# Designing an antibody Fv against a PemK-like protein

The target is a PemK-like protein from Hydrogenophilia: MKEGDVVLAPFRFMDRVEKKLRPCIVIEADAVSVKVVFITSRKVDRAFETEVVLSDAEARLIGLDRASRVDFAKRDRIPRCEVKKVIGNISALPKSRLAGMFRAAKAAGLYDD

The starting Fv, with heavy (H:) and light (L:) chains each numbered sequentially: VH: EVQLVESGGGLIQPGGSLRLSCAASGLSISNRFMSWVRQAPGKGLEWVSVIVMFLLTVYADSVKGRFTISRDNSKNTLYLQMNSLRAEDTAVYYCARLGYTFDSWGQGTLVTVSS VL: DIQMTQSPSSLSASVGDRVTITCQASQDISRELNWYQQKPGKAPKLLIYDRDNLQTGVPSRFSGSGSGTDFTFTISSLQPEDIATYYCQQNYSVPATFGQGTRLEIK

A model of the two together, with the target as the first chain:
Amino acid sequence: MKEGDVVLAPFRFMDRVEKKLRPCIVIEADAVSVKVVFITSRKVDRAFETEVVLSDAEARLIGLDRASRVDFAKRDRIPRCEVKKVIGNISALPKSRLAGMFRAAKAAGLYDD
Amino acid sequence: EVQLVESGGGLIQPGGSLRLSCAASGLSISNRFMSWVRQAPGKGLEWVSVIVMFLLTVYADSVKGRFTISRDNSKNTLYLQMNSLRAEDTAVYYCARLGYTFDSWGQGTLVTVSS
Amino acid sequence: DIQMTQSPSSLSASVGDRVTITCQASQDISRELNWYQQKPGKAPKLLIYDRDNLQTGVPSRFSGSGSGTDFTFTISSLQPEDIATYYCQQNYSVPATFGQGTRLEIK
């Protein structure tokens, strides 16, 4: 499991019944945990500068089943053992889309510490 | 305290190869922009290569196809593999952390390409 | 790649003078321009980031302005320790490119 992997992991946001698996992109991995950014299929017709919208076709290239929004402002660190599976890798996207993800991540402060 | 320490420079003949290393301490390099920047003697700063999230790599046109940037997150170390070296590659090579800025720089390692 | 053109290539000024260095980008980079100081034998030191933000520990006589393609770096009252080469650098896109530098000397 490495940077750029698209994974399914438990969603723990706001709801005590957090058994629902959600897609995430791994942005950092160490021996015990991974840092991830969350993906949603909701409200894909709008995006902040901290987000990237993937079309149906682009989403399928990386293991998602429909148009999706990558939210670089929504990050978490999760135990490695809670990652259920790897479903894809963002390197399957064209380089132009990866550059767009760089700009969104930069806008989200990912590189500021 | 953040420290970046370059090594692997030296004298090499044209056509030769060198691998530069940059050992980082006091920060993780895994989700950061890490860059190589070089400076020929008496000349300005020239960006060489960057590795960003998702292992996306970008190279200056003058080094494309000859140089390869990589990192080993488990060793917190950045690398620059330099092949087919030319006289114009002679420079001090700096490792630099790119956040918004090149705020953390190593001391540099000298690469001299000469017959 | 975004080319950065810096002017002048060298400059002499007296202590107390106002010094101005300009940097032009080959395309709109919004405010994403940094200024570095480099003294002989040392790695560059960041002075100003994102056009006009002073890095911690940098004296207030240093400032930056501009937007889009045209940027200005100013030393309001030149001091002897300001002898160095100064570089602009765009941080708008990858690769992050540098100007060719301005060598500053004291008369």
């Amino acid at each position: 499991m490495k940077e750029g992997d698209v994974v399914l992991a438990p969603f723990r946001f706001m709801d005590r019944v957090e058994k629902k698996l959600r897609p995430c992109i791994v942005i950092e991995a160490d021996a015990v945990s991974v840092k991830v950014v969350f993906i949603t299929s909701r409200k894909v017709d709008r995006a902040f500068e901290t987000e990237v919208v993937l079309s149906d076709a682009e989403a399928r290239l990386i293991g998602l089943d429909r148009a999706s929004r990558v939210d670089f402002a929504k990050r978490d660190r999760i135990p490695r053992c809670e990652v259920k599976k790897v479903i894809g890798n963002i390197s399957a996207l064209p380089k132009s889309r990866l550059a767009g993800m760089f700009r969104a991540a930069k806008a989200a402060g990912l590189y500021d510490d | 305290e953040v420290q970046l320490v370059e090594s692997g420079g030296g004298l090499i003949q044209p056509g030769g190869s060198l691998r530069l290393s940059c050992a980082a301490s006091g920060l993780s390099i895994s989700n950061r922009f890490m860059s190589w920047v070089r400076q020929a003697p008496g000349k300005g700063l020239e960006w060489v290569s960057v590795i960003v999230m998702f292992l996306l790599t970008v190279y200056a046109d003058s080094v494309k196809g000859r140089f390869t940037i990589s990192r080993d997150n488990s060793k917190n170390t950045l690398y620059l593999q330099m092949n087919s070296l030319r006289a114009e590659d002679t420079a001090v090579y700096y490792c630099a952390r790119l956040g918004y800025t090149f705020d953390s720089w190593g001391q540099g390692t000298l690469v001299t390409v000469s017959s | 790649d975004i080319q950065m053109t810096q002017s002048p290539s060298s400059l002499s000024a007296s202590v107390g003078d106002r010094v101005t260095i300009t940097c032009q980008a080959s395309q709109d980079i919004s405010r994403e321009l940094n200024w570095y100081q480099q003294k002989p034998g040392k790695a560059p030191k960041l002075l100003i980031y994102d056009r006009d933000n002073l890095q911690t520990g940098v004296p207030s006589r240093f400032s930056g302005s501009g937007s889009g393609t045209d940027f200005t770096f100013t030393i309001s009252s030149l001091q002897p320790e300001d002898i160095a080469t100064y570089y602009c650098q765009q941080n708008y896109s990858v690769p992050a490119t540098f100007g060719q530098g301005t060598r500053l000397e004291i008369k």

Every structure and outcome here is a computed prediction, not a laboratory measurement.

## The heavy chain's first and second loops

The first candidate has proline in place of H:Met53, which packs against the target's Ile27, Leu110 and Tyr111, and serine in place of L:Glu32, which forms a salt bridge with Lys106. (Residues without a prefix are the target's.) It ranks worse than the start, with no reliable pose. Either a constrained loop or the missing charge could be responsible.

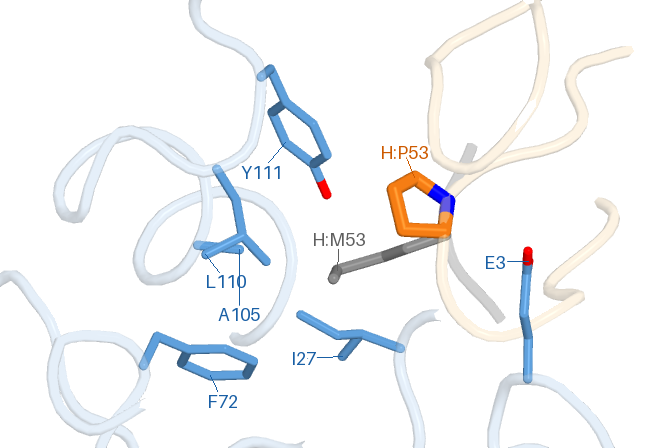
Proline in place of H:Met53, near Ile27, Leu110 and Tyr111, with the old side chain gray, the new one orange and target residues blue. In every panel, a dashed line is a polar contact in that particular model; the description keeps to bonds found in a majority of the models.

Next comes threonine in place of H:Ser30, which rests against Glu28. The ranking is about level, so serine stays. The pose is too uncertain to show what the added methyl group does.

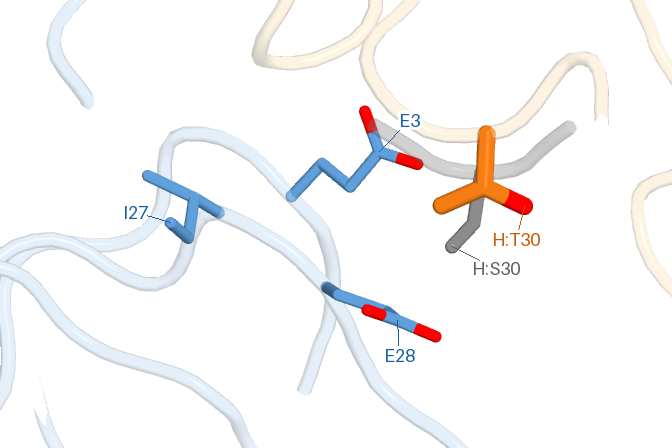
Threonine in place of H:Ser30, near Glu3, Ile27 and Glu28.

Now tyrosine goes in place of H:Phe33, which lies against Phe102 and Tyr111, and valine in place of H:Met53. Predicted binding is stronger, and this candidate becomes the current lead. H:Tyr33 retains Phe102, H:Val53 meets Ile27 and Tyr111, and L:Glu32 gains a salt bridge to Arg103. Compact valine may fit this hydrophobic patch more neatly, but the two effects cannot be separated.

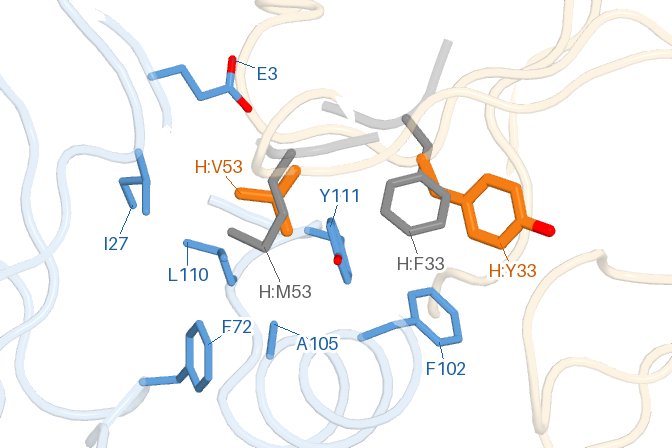
Valine in place of H:Met53 and tyrosine in place of H:Phe33, near Ile27, Phe102 and Tyr111.

## Around Glu3 and Leu98

The next candidate has asparagine in place of H:Leu55, which touches Glu3, and tyrosine in place of H:Gly99, a third-loop residue with no consistent target contact. It ranks worse and yields no dependable pose. Perhaps a ring cannot fit where glycine sits, though either substitution could be responsible.

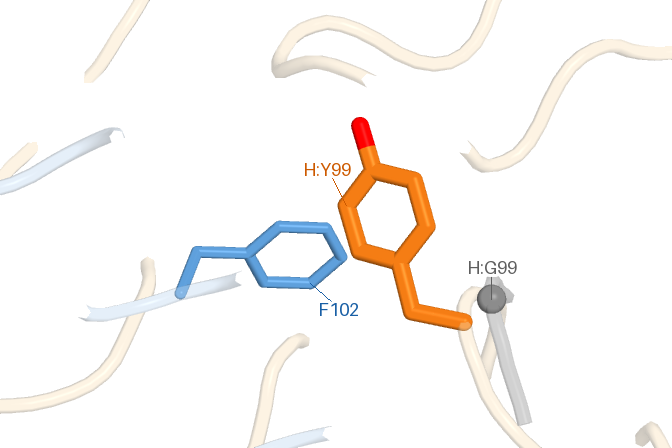
Tyrosine in place of H:Gly99, overlaid on the current lead's pose beside Phe102.

Asparagine in place of H:Leu55 returns with isoleucine in place of H:Val52, which only grazes Glu3 and Tyr111. This pair ranks far better and is carried forward. H:Ile52 reaches Leu98, and H:Asn55 hydrogen bonds to Glu3. Nearby, H:Phe54 gains Val26 but loses its backbone hydrogen bond to Glu3, while H:Leu56 gains Ile90 and Ser91. Each new side chain plausibly suits its partner, hydrocarbon against leucine and amide against carboxylate. The result also casts suspicion on H:Tyr99 in the previous candidate.

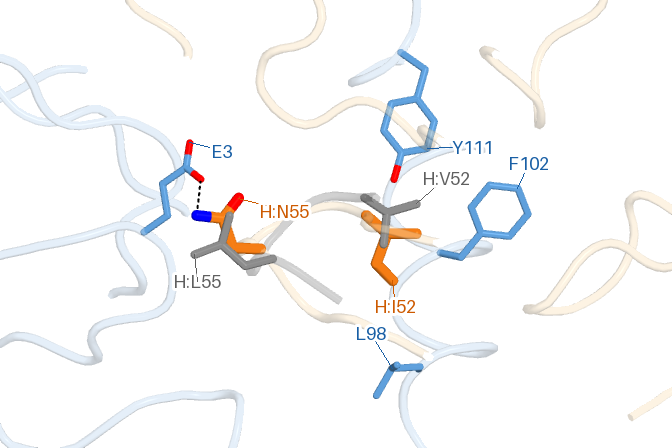
Isoleucine in place of H:Val52 and asparagine in place of H:Leu55, near Leu98 and Glu3.

Alanine in place of H:Val58, which packs against Leu98, is paired with glutamine in place of L:Ser93, which brushes Ala99. Predicted binding is weaker. H:Ala58 hardly reaches Leu98, L:Gln93 lies against Ala99, and H:Lys64 comes near the like-charged Lys95. L:Glu32 also loses Arg103, so the cost may be partly electrostatic.

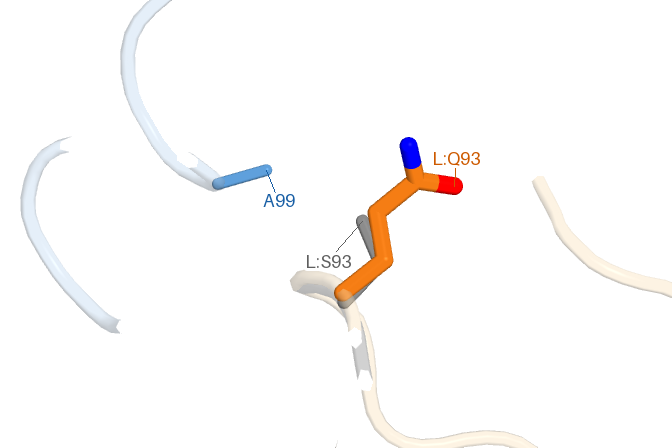
Glutamine in place of L:Ser93, beside Ala99.

## The charged residues flanking the hydrophobic surface

Glutamate goes in place of H:Asn31, which skims Glu3, Ile27, Glu28, Leu110 and Tyr111, and tryptophan in place of L:Glu32, the partner of Arg103 and Lys106. The candidate ranks far worse, with no trustworthy pose. Both substitutions are chemically suspect: one puts an acid near other acids, and the other removes an acid from between basic residues.

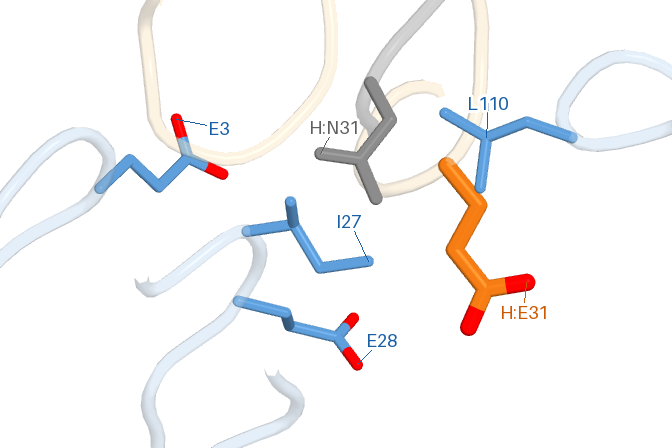
Glutamate in place of H:Asn31, overlaid on the current lead's pose near Glu3, Ile27 and Glu28.

Another candidate has isoleucine in place of H:Tyr100, in light contact with Tyr111 and Asp112, and aspartate in place of L:Tyr92, which packs against Arg103 and makes a backbone hydrogen bond to it. This ranks worse. H:Ile100 meets Lys106 and H:Ser30 hydrogen bonds to Glu28, but L:Asp92 scarcely touches Arg103, and L:Glu32 loses its bridge to that arginine. An opposite charge apparently does not replace the ring's packing.

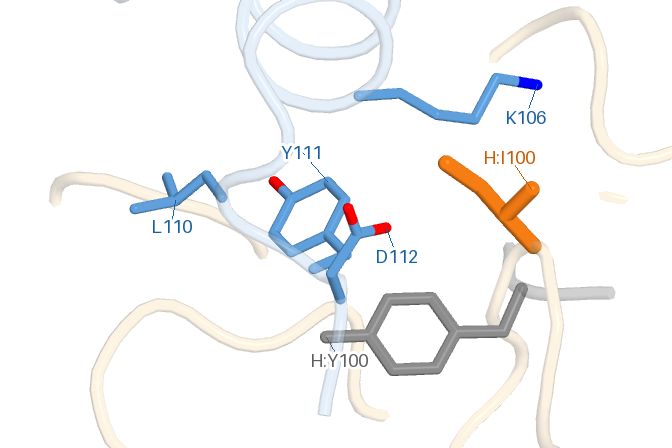
Isoleucine in place of H:Tyr100, near Lys106, Tyr111 and Asp112.

Lysine in place of H:Asn55 changes the residue that hydrogen bonds to Glu3. Predicted binding weakens. Lysine touches Glu3 without a hydrogen bond or salt bridge, and H:Leu56 loses Ile90, Ser91 and Met101, although new contacts with Tyr111 and Glu28 appear elsewhere. The short amide probably positions this loop better than a long, flexible cation.

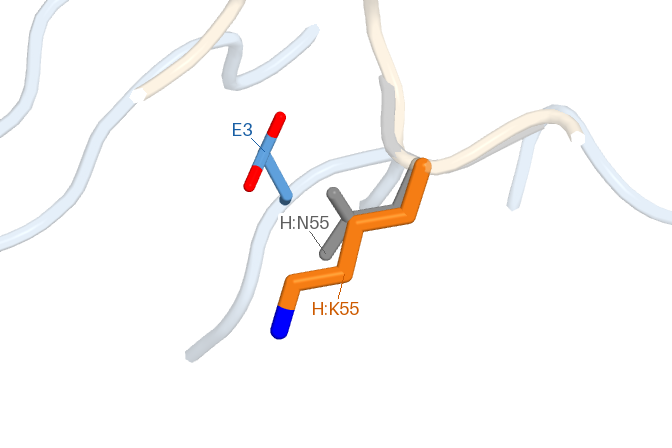
Lysine in place of H:Asn55, beside Glu3.

## The surface around Phe102 and Arg103

Proline is tried alone in place of H:Val53, which now packs against Phe72 and Leu110. It ranks far worse, and no reliable pose emerges. Proline restricts the backbone and lacks an amide hydrogen, so it may distort the loop, here and in the first candidate.

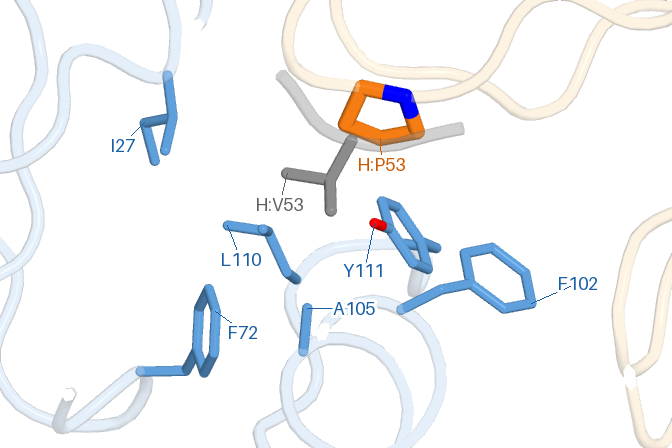
Proline in place of H:Val53, near Phe72, Leu110 and Tyr111.

Aspartate in place of L:Tyr92, the residue against Arg103, now accompanies threonine in place of L:Val94, which contacts Phe102. Predicted binding is much weaker and the pose is uncertain. Making both positions more polar probably sacrifices packing along the target's helix.

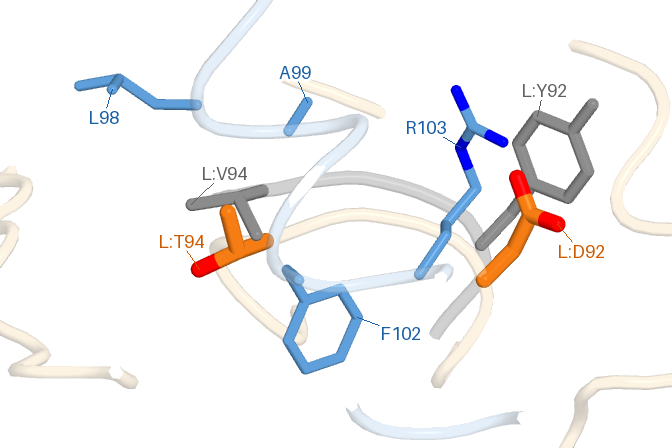
Aspartate in place of L:Tyr92 and threonine in place of L:Val94, near Arg103 and Phe102.

Leucine goes in place of L:Ala96, which has no regular contact with the target. The candidate ranks better and becomes the current lead. L:Leu96 reaches Phe102, so the longer side chain likely fills space beside the aromatic ring.

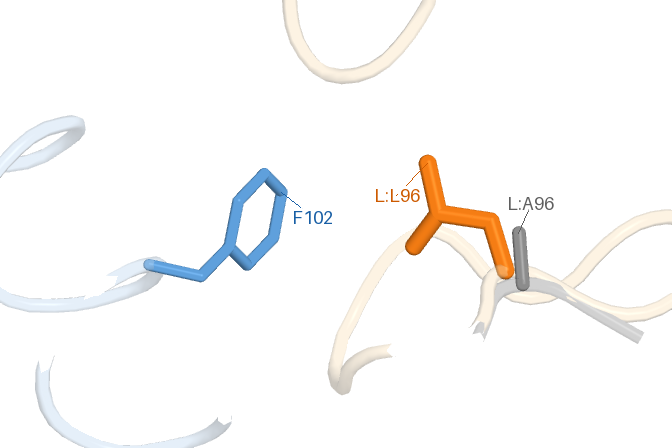
Leucine in place of L:Ala96, beside Phe102.

With tyrosine in place of L:Ser93, which only brushes Ala99, the design ranks worse. The ring merely grazes Ala99 and Arg103. L:Val94 gains Leu98, but L:Glu32 loses Arg103, as it does in the candidate with L:Gln93. Extra bulk here seems to disturb that pairing for little return.

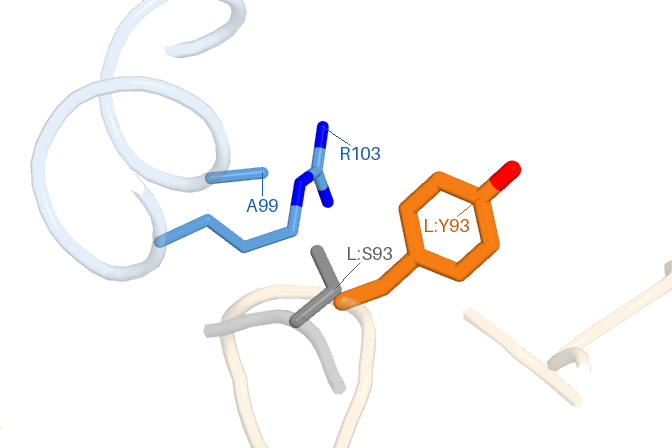
Tyrosine in place of L:Ser93, near Ala99 and Arg103.

Tryptophan in place of H:Tyr33 enlarges a ring that rests on Phe102. Predicted binding is far weaker. Tryptophan itself reaches Phe102, Ala105, Lys106 and Tyr111, but H:Asn31 loses Ile27, H:Arg32 loses Tyr111 and H:Val53 loses Phe72. The larger ring may wedge its neighbors away, a reminder that more contact at one residue need not improve an interface.

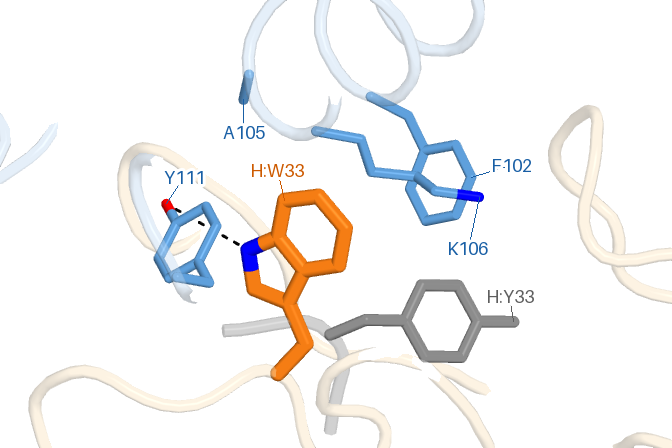
Tryptophan in place of H:Tyr33, among Phe102, Ala105, Lys106 and Tyr111.

Next, serine goes in place of L:Tyr92, against Arg103, and glycine in place of L:Ser93, beside Ala99. The result ranks far worse. L:Ser92 only skims Phe102, and L:Gly93 still just brushes Ala99. L:Val94 gains Leu98, but Arg103 loses both the tyrosine and its bridge to L:Glu32, which likely explains the decline.

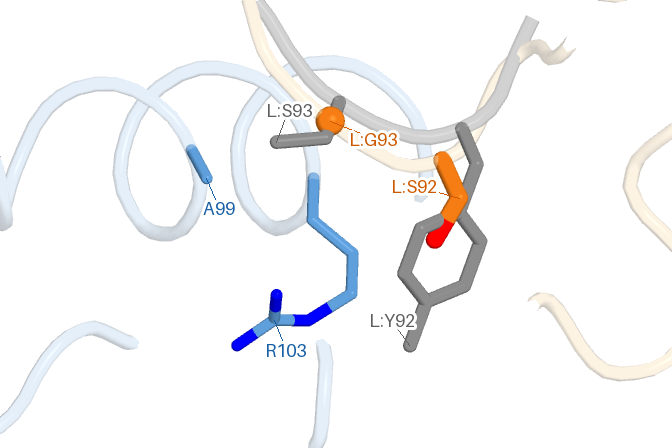
Serine in place of L:Tyr92 and glycine in place of L:Ser93, near Arg103 and Ala99.

Phenylalanine in place of H:Gly99, which now grazes Phe102 and Lys106, comes with tryptophan in place of L:Tyr92, on Arg103. This candidate also ranks far worse. H:Phe99 contacts Phe102 and L:Trp92 contacts Arg103, yet the backbone hydrogen bond to Arg103 and its bridge to L:Glu32 disappear. Crowding by either ring is plausible.

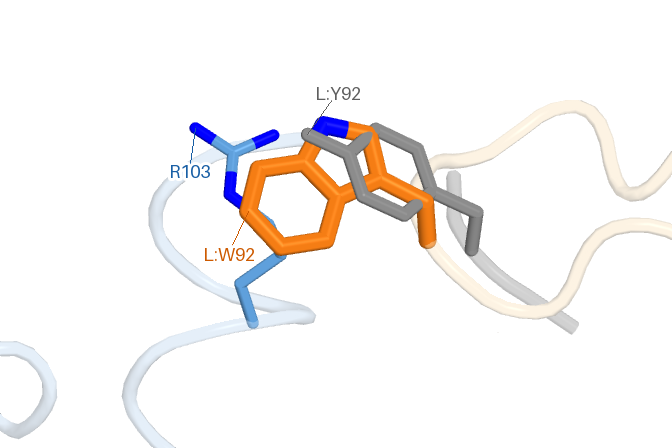
Tryptophan in place of L:Tyr92, beside Arg103.

## The edge beside Leu98

Alanine in place of H:Val58, which packs against Leu98, is now tried alone. It ranks better and is kept. Alanine still contacts Leu98, and L:Val94 joins it there, while H:Leu56 loses Ser91. The smaller side chain may let the light chain settle closer. This suggests that glutamine at L:93 caused the earlier pair's decline, although the backgrounds also differ at L:96.

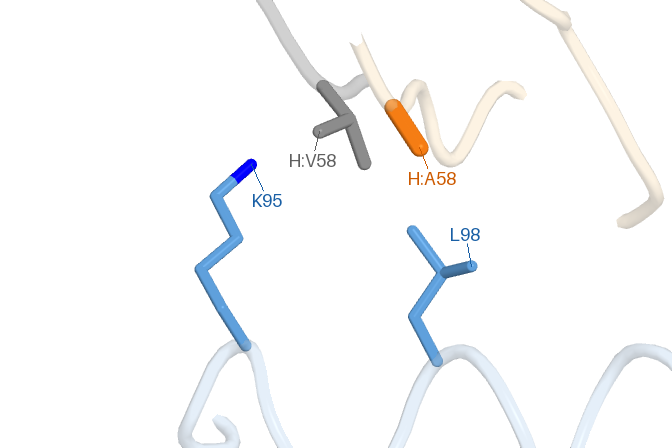
Alanine in place of H:Val58, near Lys95 and Leu98.

## What the target wants

That candidate is the best overall, ranking far better than the start with a confidently predicted interface. It carries H:Tyr33, H:Ile52, H:Val53, H:Asn55, H:Ala58 and L:Leu96.

Its sequence: VH: EVQLVESGGGLIQPGGSLRLSCAASGLSISNRYMSWVRQAPGKGLEWVSVIIVFNLTAYADSVKGRFTISRDNSKNTLYLQMNSLRAEDTAVYYCARLGYTFDSWGQGTLVTVSS VL: DIQMTQSPSSLSASVGDRVTITCQASQDISRELNWYQQKPGKAPKLLIYDRDNLQTGVPSRFSGSGSGTDFTFTISSLQPEDIATYYCQQNYSVPLTFGQGTRLEIK

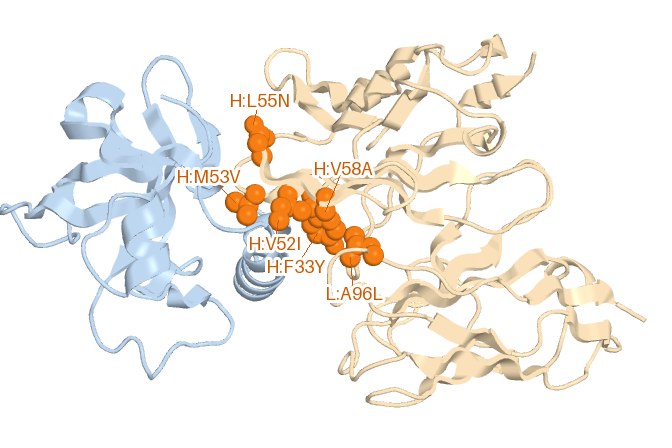
The final complex, with the target pale blue, the binder pale orange and side chains that differ from the start as orange spheres.

The predictions favor closely fitted hydrophobic side chains on the helix bearing Leu98 and Phe102: H:Ile52, H:Leu56, H:Ala58, L:Val94 and L:Leu96, with a single aromatic ring at H:33. Beside them, H:Val53 covers Phe72, Leu110 and Tyr111. H:Phe54, never varied, lies across the strand residues Ile25, Val26, Ile27 and Val37.

Around this core, the predictions favor specific polar partners. H:Asn55 and H:Arg71 engage Glu3, while H:Arg32 and H:Arg97 hydrogen bond to the backbone of Tyr111. L:Glu32 pairs with Arg103 and Lys106, and L:Tyr92 lies along Arg103. Every candidate seen to lose the bridge between L:Glu32 and Arg103 ranks worse.

They disfavor proline at H:53, tryptophan at H:33, lysine at H:55 and bulk at L:93. Rings at H:99, an acid at H:31 and replacements for L:Glu32 or L:Tyr92 also look unfavorable, though each is tested only alongside another substitution.